How do you grip a protein surface where greasy leucine, proline and methionine side chains lie among acidic groups and exposed backbone? A binder has to cover the nonpolar parts while giving a partner to any polar group it takes away from water. That is the problem posed by our target, the glycine cleavage system H protein from Hyphomicrobium.

Here is the target's sequence: MPSSLSDEIGFHPCHLWVRRCSEPGEAHVGLSDFAQKQLGKIMYVDLPQTGTSIEADIPFGTVESFKVVSELLAPVSGVVVDVNGSLKGQANLLNDDCYGAGWLVRIRVDENADLSPLLTADAYMQMLGAKAR

And here is the starting binder, a nanobody of 123 residues: ELQLVESGGGLVQAGGSLTVSCAASGFTISTHTVGWSRQAPGKERELVAMILLSGYTVYADTVEGRFTISRDNAKNTLYLQMNSLKPEDTAMYYCVALLRPPGSSRGLNSVYWGQGTQVTVSG

Co-folded model of the target and the binder:
Amino acid sequence: MPSSLSDEIGFHPCHLWVRRCSEPGEAHVGLSDFAQKQLGKIMYVDLPQTGTSIEADIPFGTVESFKVVSELLAPVSGVVVDVNGSLKGQANLLNDDCYGAGWLVRIRVDENADLSPLLTADAYMQMLGAKAR
Amino acid sequence: ELQLVESGGGLVQAGGSLTVSCAASGFTISTHTVGWSRQAPGKERELVAMILLSGYTVYADTVEGRFTISRDNAKNTLYLQMNSLKPEDTAMYYCVALLRPPGSSRGLNSVYWGQGTQVTVSG
């Protein structure tokens, strides 16, 4: 995992976040608070299996709310090493705890991964024009 | 010097169409994530559309099917074609670019905005 994403959460402009986890070279990926609010009540999520390669800006899964089915765009390139099993039967975690228990996948990120798509939390909030909530 | 200059705003009747444009200088739009945001009076800014580094386009639910983002890399210009306009589309429209600040060796991108162009939909 690139050193520039040490302890800082990064945000993709399509509203997914990336946060380093304790395992070296690994990060969790999830929906931002803005994303889960825009979707409304989330009913289902379709995520790739472990071992799947995902590429920045390319769809890797889908999320379905009562309003819409939306593509999940990978915020950074990597290989899926875990999928959040709690979401099966508890998709509401994506609404209720999007930065915590509502994570989507854990990925292994190359040391040389391109972080150029990601925004700081402050820049992301500025892009949205909204208060953090 | 980095600049984002929007133009093409104006008054249009409901159901009409309008194209706004953003001339970029100081960076190359084809190698950066760029897009459009809008702010209606008394409302929060709303991200409207983006073109990602991959070329993938993303739209807000409120405009999907009606608006089209595009760019002309030779002119270093970003466009937003707005069709089937509604009074609720009335807003200041801002060009947005994601750039690493000059001299930054750490951190992620920051967001840069233009001054905006006013779109007013009557009727």

Numbering runs sequentially along each chain, without an antibody scheme. Every structure and outcome I describe is computed, not measured. Each step makes changes to the best nanobody so far, which I'll call the incumbent.

We begin with Leu52→Lys + Tyr56→Leu + Arg106→Tyr + Leu108→Gln. Honestly, this looks like a setback for predicted binding. Originally, the binder's Leu52 rests against target His12, Pro13, Cys14 and Asp57, and its Leu108 against target Leu118, Leu119 and Thr120. The variant cannot be placed reliably. Making both leucines polar may spoil that packing, but four changes share the blame.

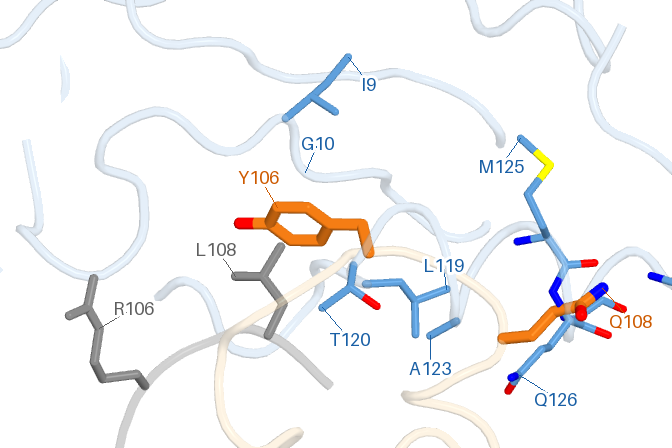
Leu108→Gln and Arg106→Tyr are laid onto the earlier pose near target Gly10, Leu119 and Thr120, with old side chains gray, new ones orange and target residues blue. Throughout, dashed lines are the polar contacts of just the one model drawn; the description keeps to bonds found in a majority of the models.

Looking at Tyr56→Phe + Arg106→Ser, the predicted binding verdict is unfavorable. The binder's Tyr56 leans on target Leu73, while its Arg106 has no stable partner. Phenylalanine keeps the ring, yet no dependable pose emerges, so the contacts don't explain this loss.

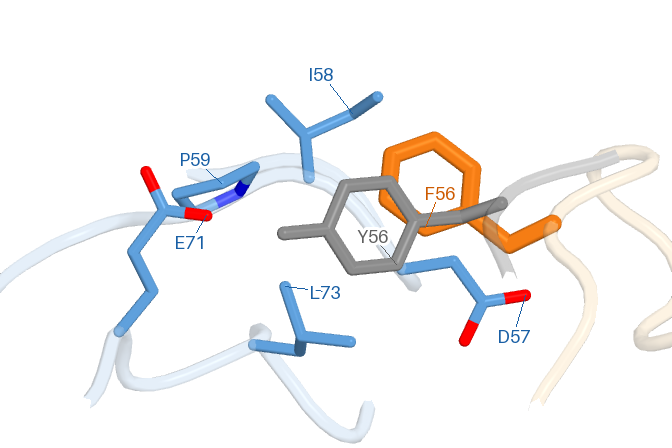
Tyr56→Phe is shown beside target Pro59, Glu71 and Leu73.

I'd call Leu108→Tyr a predicted winner for binding the target. In CDR3, the tyrosine keeps leucine's contacts with target Leu118, Leu119 and Thr120, reaches target Ser6, Glu8 and Gly10, and hydrogen-bonds to the backbone of that serine and glutamate. The binder's Arg106 also gains a salt bridge to target Glu8. A longer side chain with a polar tip seems able to span two stretches of the target. This becomes the incumbent.

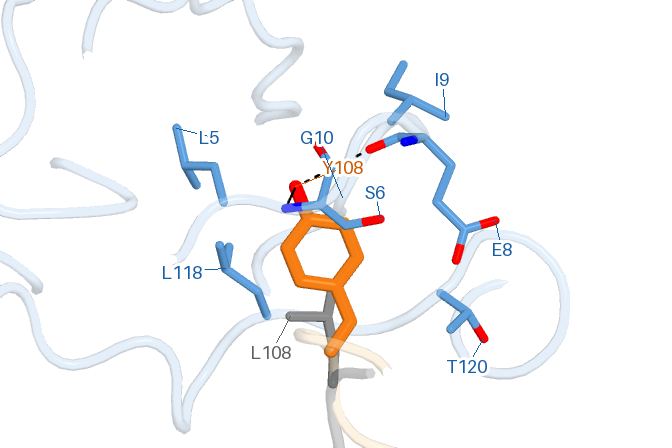
Leu108→Tyr sits among target Ser6, Glu8, Gly10 and Leu118.

My comment on Leu53→Ala + Tyr56→Arg + Leu99→Arg + Asn109→Ala: it seems not to matter for predicted binding. Binder position 56 trades a hydrogen bond with target Glu71 for one with the backbone of target Asp57, which binder position 53 lets go. The new Ala109 keeps its backbone pairing but loses the bond to target Ser116, and the new Arg99 finds no partner. The salt bridge to target Glu8 disappears too. The incumbent stays.

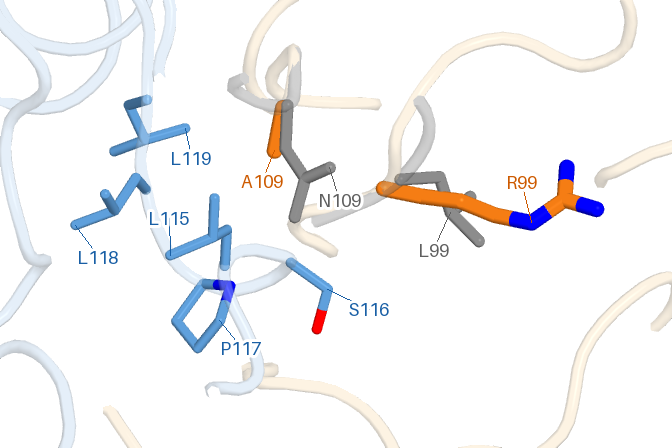
Asn109→Ala and Leu99→Arg appear with the target stretch from Leu115 to Leu119.

Honestly, the Val111→Trp mutant looks like a step backward in the prediction. This CDR3 valine nestles against target Leu119, Ala123 and Met127, and with tryptophan the binder has no trustworthy placement. I infer that the patch welcomes a hydrophobic group but has limited room.

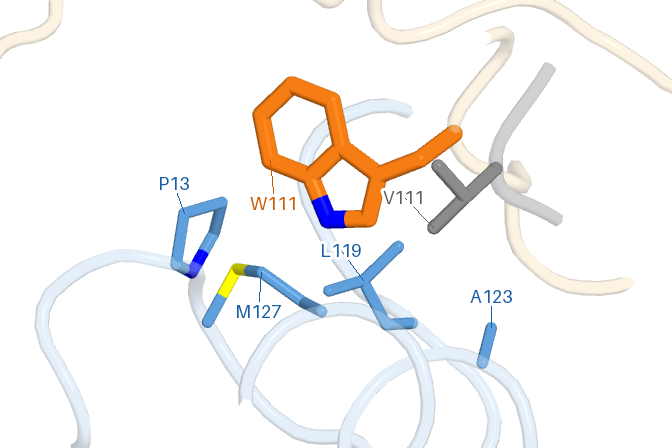
Val111→Trp is drawn with target Leu119, Ala123 and Met127.

Looking at Met50→Lys + Ser54→Asn + Tyr56→Ala + Gly107→Phe, the computed binding verdict is strongly unfavorable. In the incumbent, the three CDR2 residues touch target Pro13, Asp57, Glu71 and Leu73, while the glycine grazes target Leu115. The variant has no convincing pose. A charge on a nonpolar contact, a missing ring or a crowded loop could each be responsible.

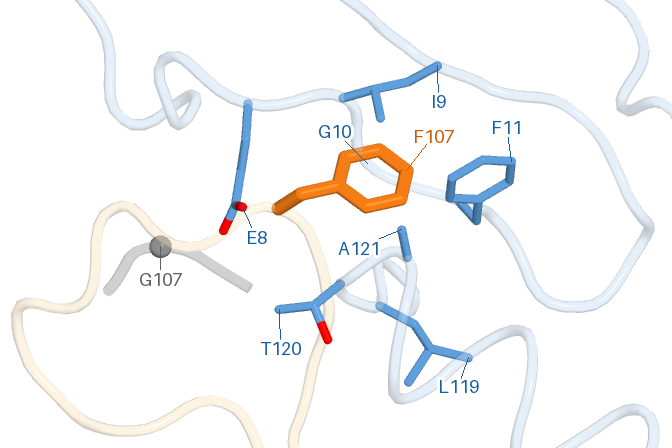
Gly107→Phe is laid onto the earlier pose near target Glu8, Ile9, Gly10 and Thr120.

I'd call Thr31→Asp + Tyr56→Arg + Arg100→Lys + Tyr108→Phe neutral for predicted binding. The binder's Arg56 now forms a salt bridge with target Glu71. Its Phe108 retains much of the packing but, lacking a hydroxyl, gives up the hydrogen bonds, and the bridge to target Glu8 is lost. The other two changes make little or no contact. Gains and losses may cancel, and we keep the incumbent.

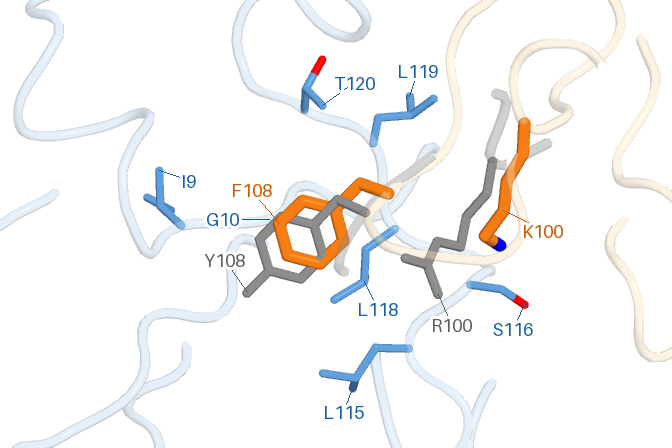
Tyr108→Phe and Arg100→Lys are shown with target Ile9, Gly10, Ser116 and Leu118.

My note on Leu98→Trp: it seems to hurt predicted binding badly. This CDR3 leucine touches both Pro13 and Leu119 of the target, and the mutant cannot be positioned with confidence. As at binder position 111, the likely trouble is a bulky indole where a smaller aliphatic group already fits.

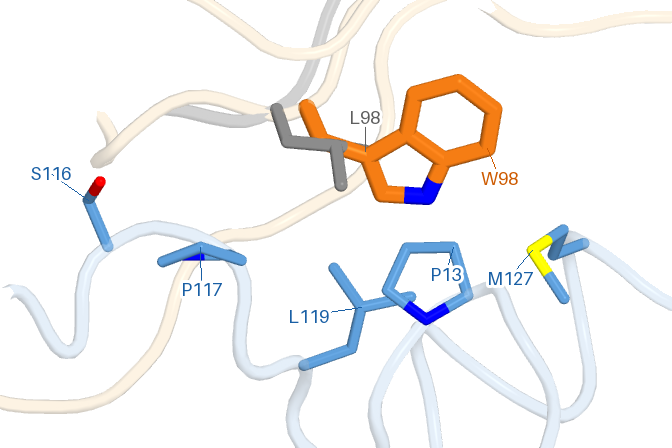
Leu98→Trp appears among target Pro13, Pro117, Leu119 and Met127.

Honestly, Arg106→Lys + Asn109→Asp looks like a move backward for modelled binding. Lysine keeps the charge but not the salt bridge to target Glu8. Aspartate loses the hydrogen bonds that asparagine made to target Ser116, Leu118 and Thr120. A carboxylate cannot donate to a backbone carbonyl as an amide can, which may contribute, though neither change is tested alone.

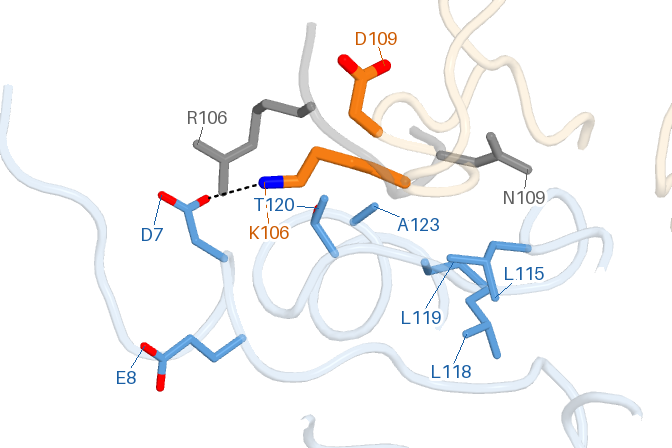
Asn109→Asp and Arg106→Lys are drawn with target Glu8, Leu118 and Thr120.

Looking at Tyr56→Arg + Asn109→Ala, the predicted binding verdict is favorable. The binder's Arg56 replaces a hydrogen bond to target Glu71 with a salt bridge and lies against target Pro59 and Leu73. That suits arginine, with its charged tip on a hydrocarbon stem. The binder's Ala109 keeps only the backbone pairing with target Leu118, and the bridge to target Glu8 goes, while framework Trp113 regains target Met127. Both changes appeared earlier in a neutral combination, so their company evidently matters. We carry the pair forward together.

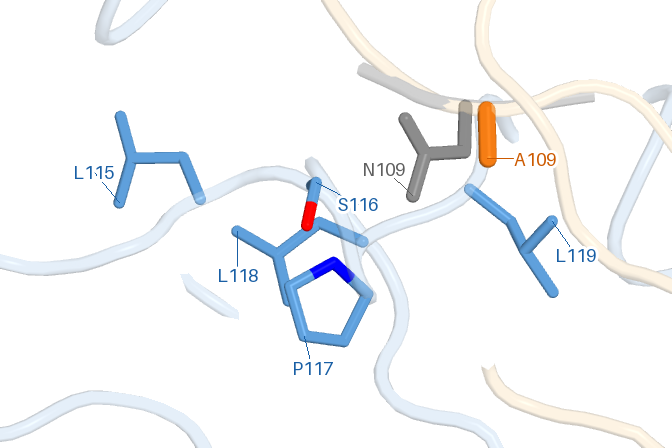
Asn109→Ala is shown alongside target Ser116, Pro117 and Leu118.

I'd call Tyr108→Phe + Ser110→Asp a predicted loser for binding the target. The ring still packs, but its hydrogen bond to the backbone of target Glu8 is gone. Binder position 110 only brushes target Leu119 and Ala123, before and after. The missing hydroxyl is the visible suspect, although I can't exclude the added charge.

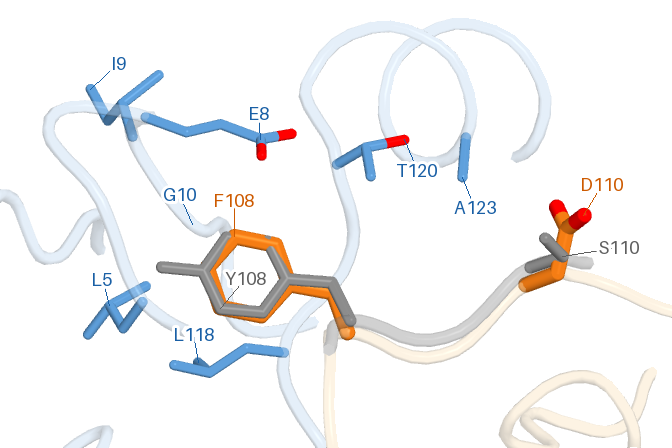
Tyr108→Phe and Ser110→Asp appear with target Glu8, Gly10, Thr120 and Ala123.

My comment on His32→Asn + Tyr108→Leu + Ala109→Asp + Ser110→Asp: it seems to hurt computed binding a great deal. The incumbent's His32 has no lasting contact, but its Tyr108 and Ala109 bond to the backbone of target Glu8 and Leu118, respectively. No reliable pose remains. Perhaps adjacent carboxylates are poorly tolerated so near the target's backbone carbonyls.

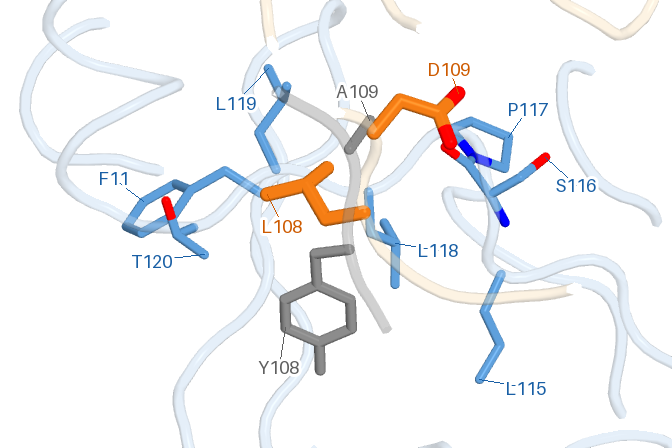
Tyr108→Leu and Ala109→Asp are laid onto the earlier pose beside target Leu115 through Thr120.

Honestly, Thr31→Ser + Tyr108→Phe + Ala109→Pro + Ser110→Asp looks like a long step backward in the prediction. It includes a pair that has already lost, and now the binder's placement is uncertain. Proline has no backbone NH and restricts the chain, so it plausibly disrupts the pairing between binder position 109 and target Leu118.

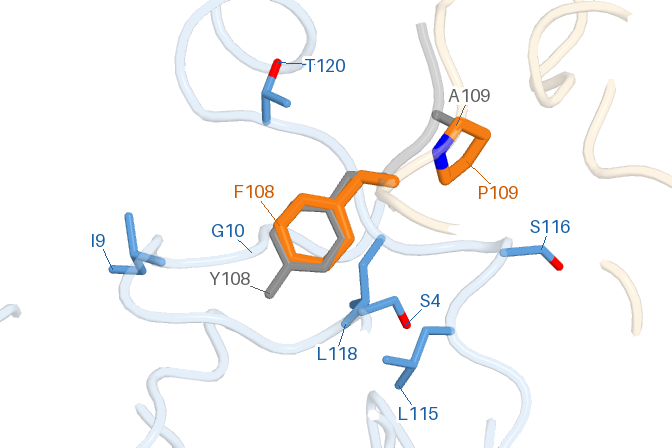
Tyr108→Phe and Ala109→Pro are drawn with target Gly10, Ser116, Leu118 and Thr120.

Looking at Thr33→Val + Tyr108→Leu + Ala109→Ser + Ser110→Asp, the modelled binding verdict is favorable. In CDR1, Val33 settles against target Pro117, which threonine only skimmed. The binder's Ser109 hydrogen-bonds to the backbone of target Ser116 and pairs its own backbone with target Leu118 and Thr120. Its Leu108 gives up tyrosine's hydrogen bond but keeps most of the packing, and its Asp110 stays peripheral. That leucine and aspartate also featured in a heavy loss, which hints that the valine and serine matter, without isolating either. All four enter the new incumbent.

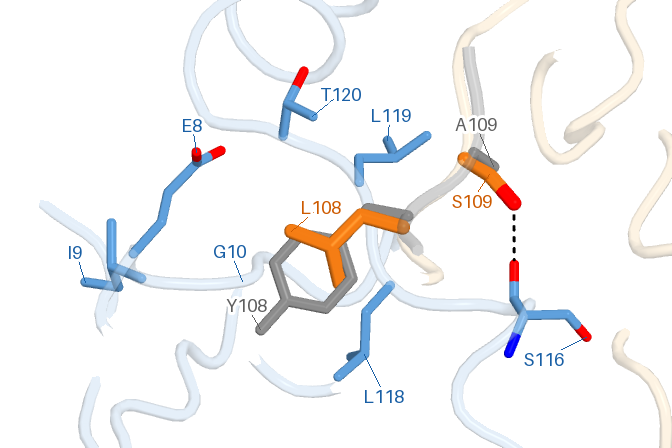
Tyr108→Leu and Ala109→Ser sit beside target Gly10, Ser116, Leu118 and Thr120.

I'd call Ser109→Asn a heavy loser for predicted binding. Serine's hydrogen bonds to the target backbone give way to a complex with no dependable arrangement. That is surprising, because asparagine made the same kinds of bonds in an earlier incumbent. The altered loop may leave less room, but the contacts don't settle it.

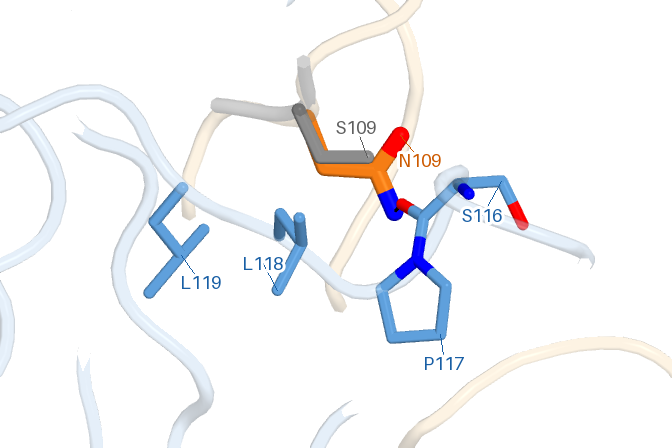
Ser109→Asn is shown with target Ser116 through Leu119.

My note on Ile29→Phe: it seems not to matter for predicted binding. Neither side chain at this CDR1 position holds on to the target. The binder's Leu108 slips off target Leu119 without evident cost, and the incumbent stands.

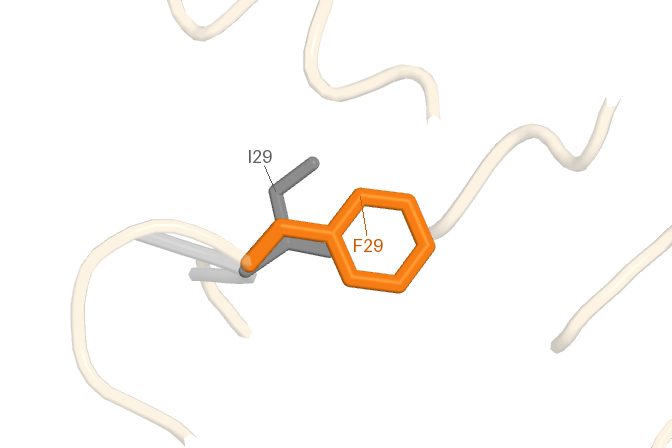
Ile29→Phe is shown with no target residue near enough to draw.

So the best design comes from the step that introduced Val33 and Ser109. Relative to the start, it carries Thr33→Val + Tyr56→Arg + Asn109→Ser + Ser110→Asp, with position 108 back at leucine. It is predicted to bind far better than the starting nanobody, with moderate confidence in the modelled interface.

Here is its sequence: ELQLVESGGGLVQAGGSLTVSCAASGFTISTHVVGWSRQAPGKERELVAMILLSGRTVYADTVEGRFTISRDNAKNTLYLQMNSLKPEDTAMYYCVALLRPPGSSRGLSDVYWGQGTQVTVSG

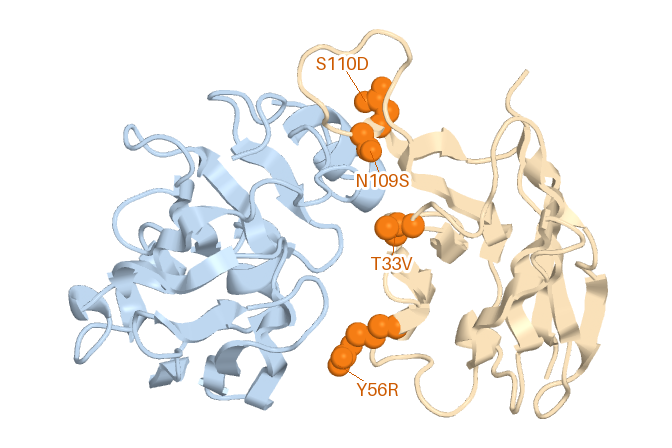
The whole final complex shows the target in pale blue and the binder in pale orange, with side chains that differ from the start as orange spheres.

What, then, does this target want? The predictions favor a CDR3 that lies along target Ser116 to Thr120 and pairs with its backbone. At binder position 109 that means a small residue, serine in the best design, while asparagine depends on context. Position 108 takes a sizeable hydrophobic group: tyrosine wins as a single change, but leucine serves in the best combination. The binder's Leu98 and Val111 supply aliphatic packing around target Leu119. Its Arg106 bridges to target Glu8 in the best design, although one improvement came without that bridge.

Outside CDR3, the predictions favor arginine at binder position 56, facing target Glu71, and valine at 33, against target Pro117, each supported only in combination. They also keep the binder's nonpolar Met50 and Leu52 over target His12 to Cys14, and its framework Leu47 and Trp113 against target Met127 and Gln126.

What they disfavor is tryptophan at binder positions 98 or 111, combinations that put aspartate or proline at 109, and combinations that put lysine at 50 or 52. In these models, the target rewards nonpolar side chains that fit, with polar groups placed where a partner is waiting.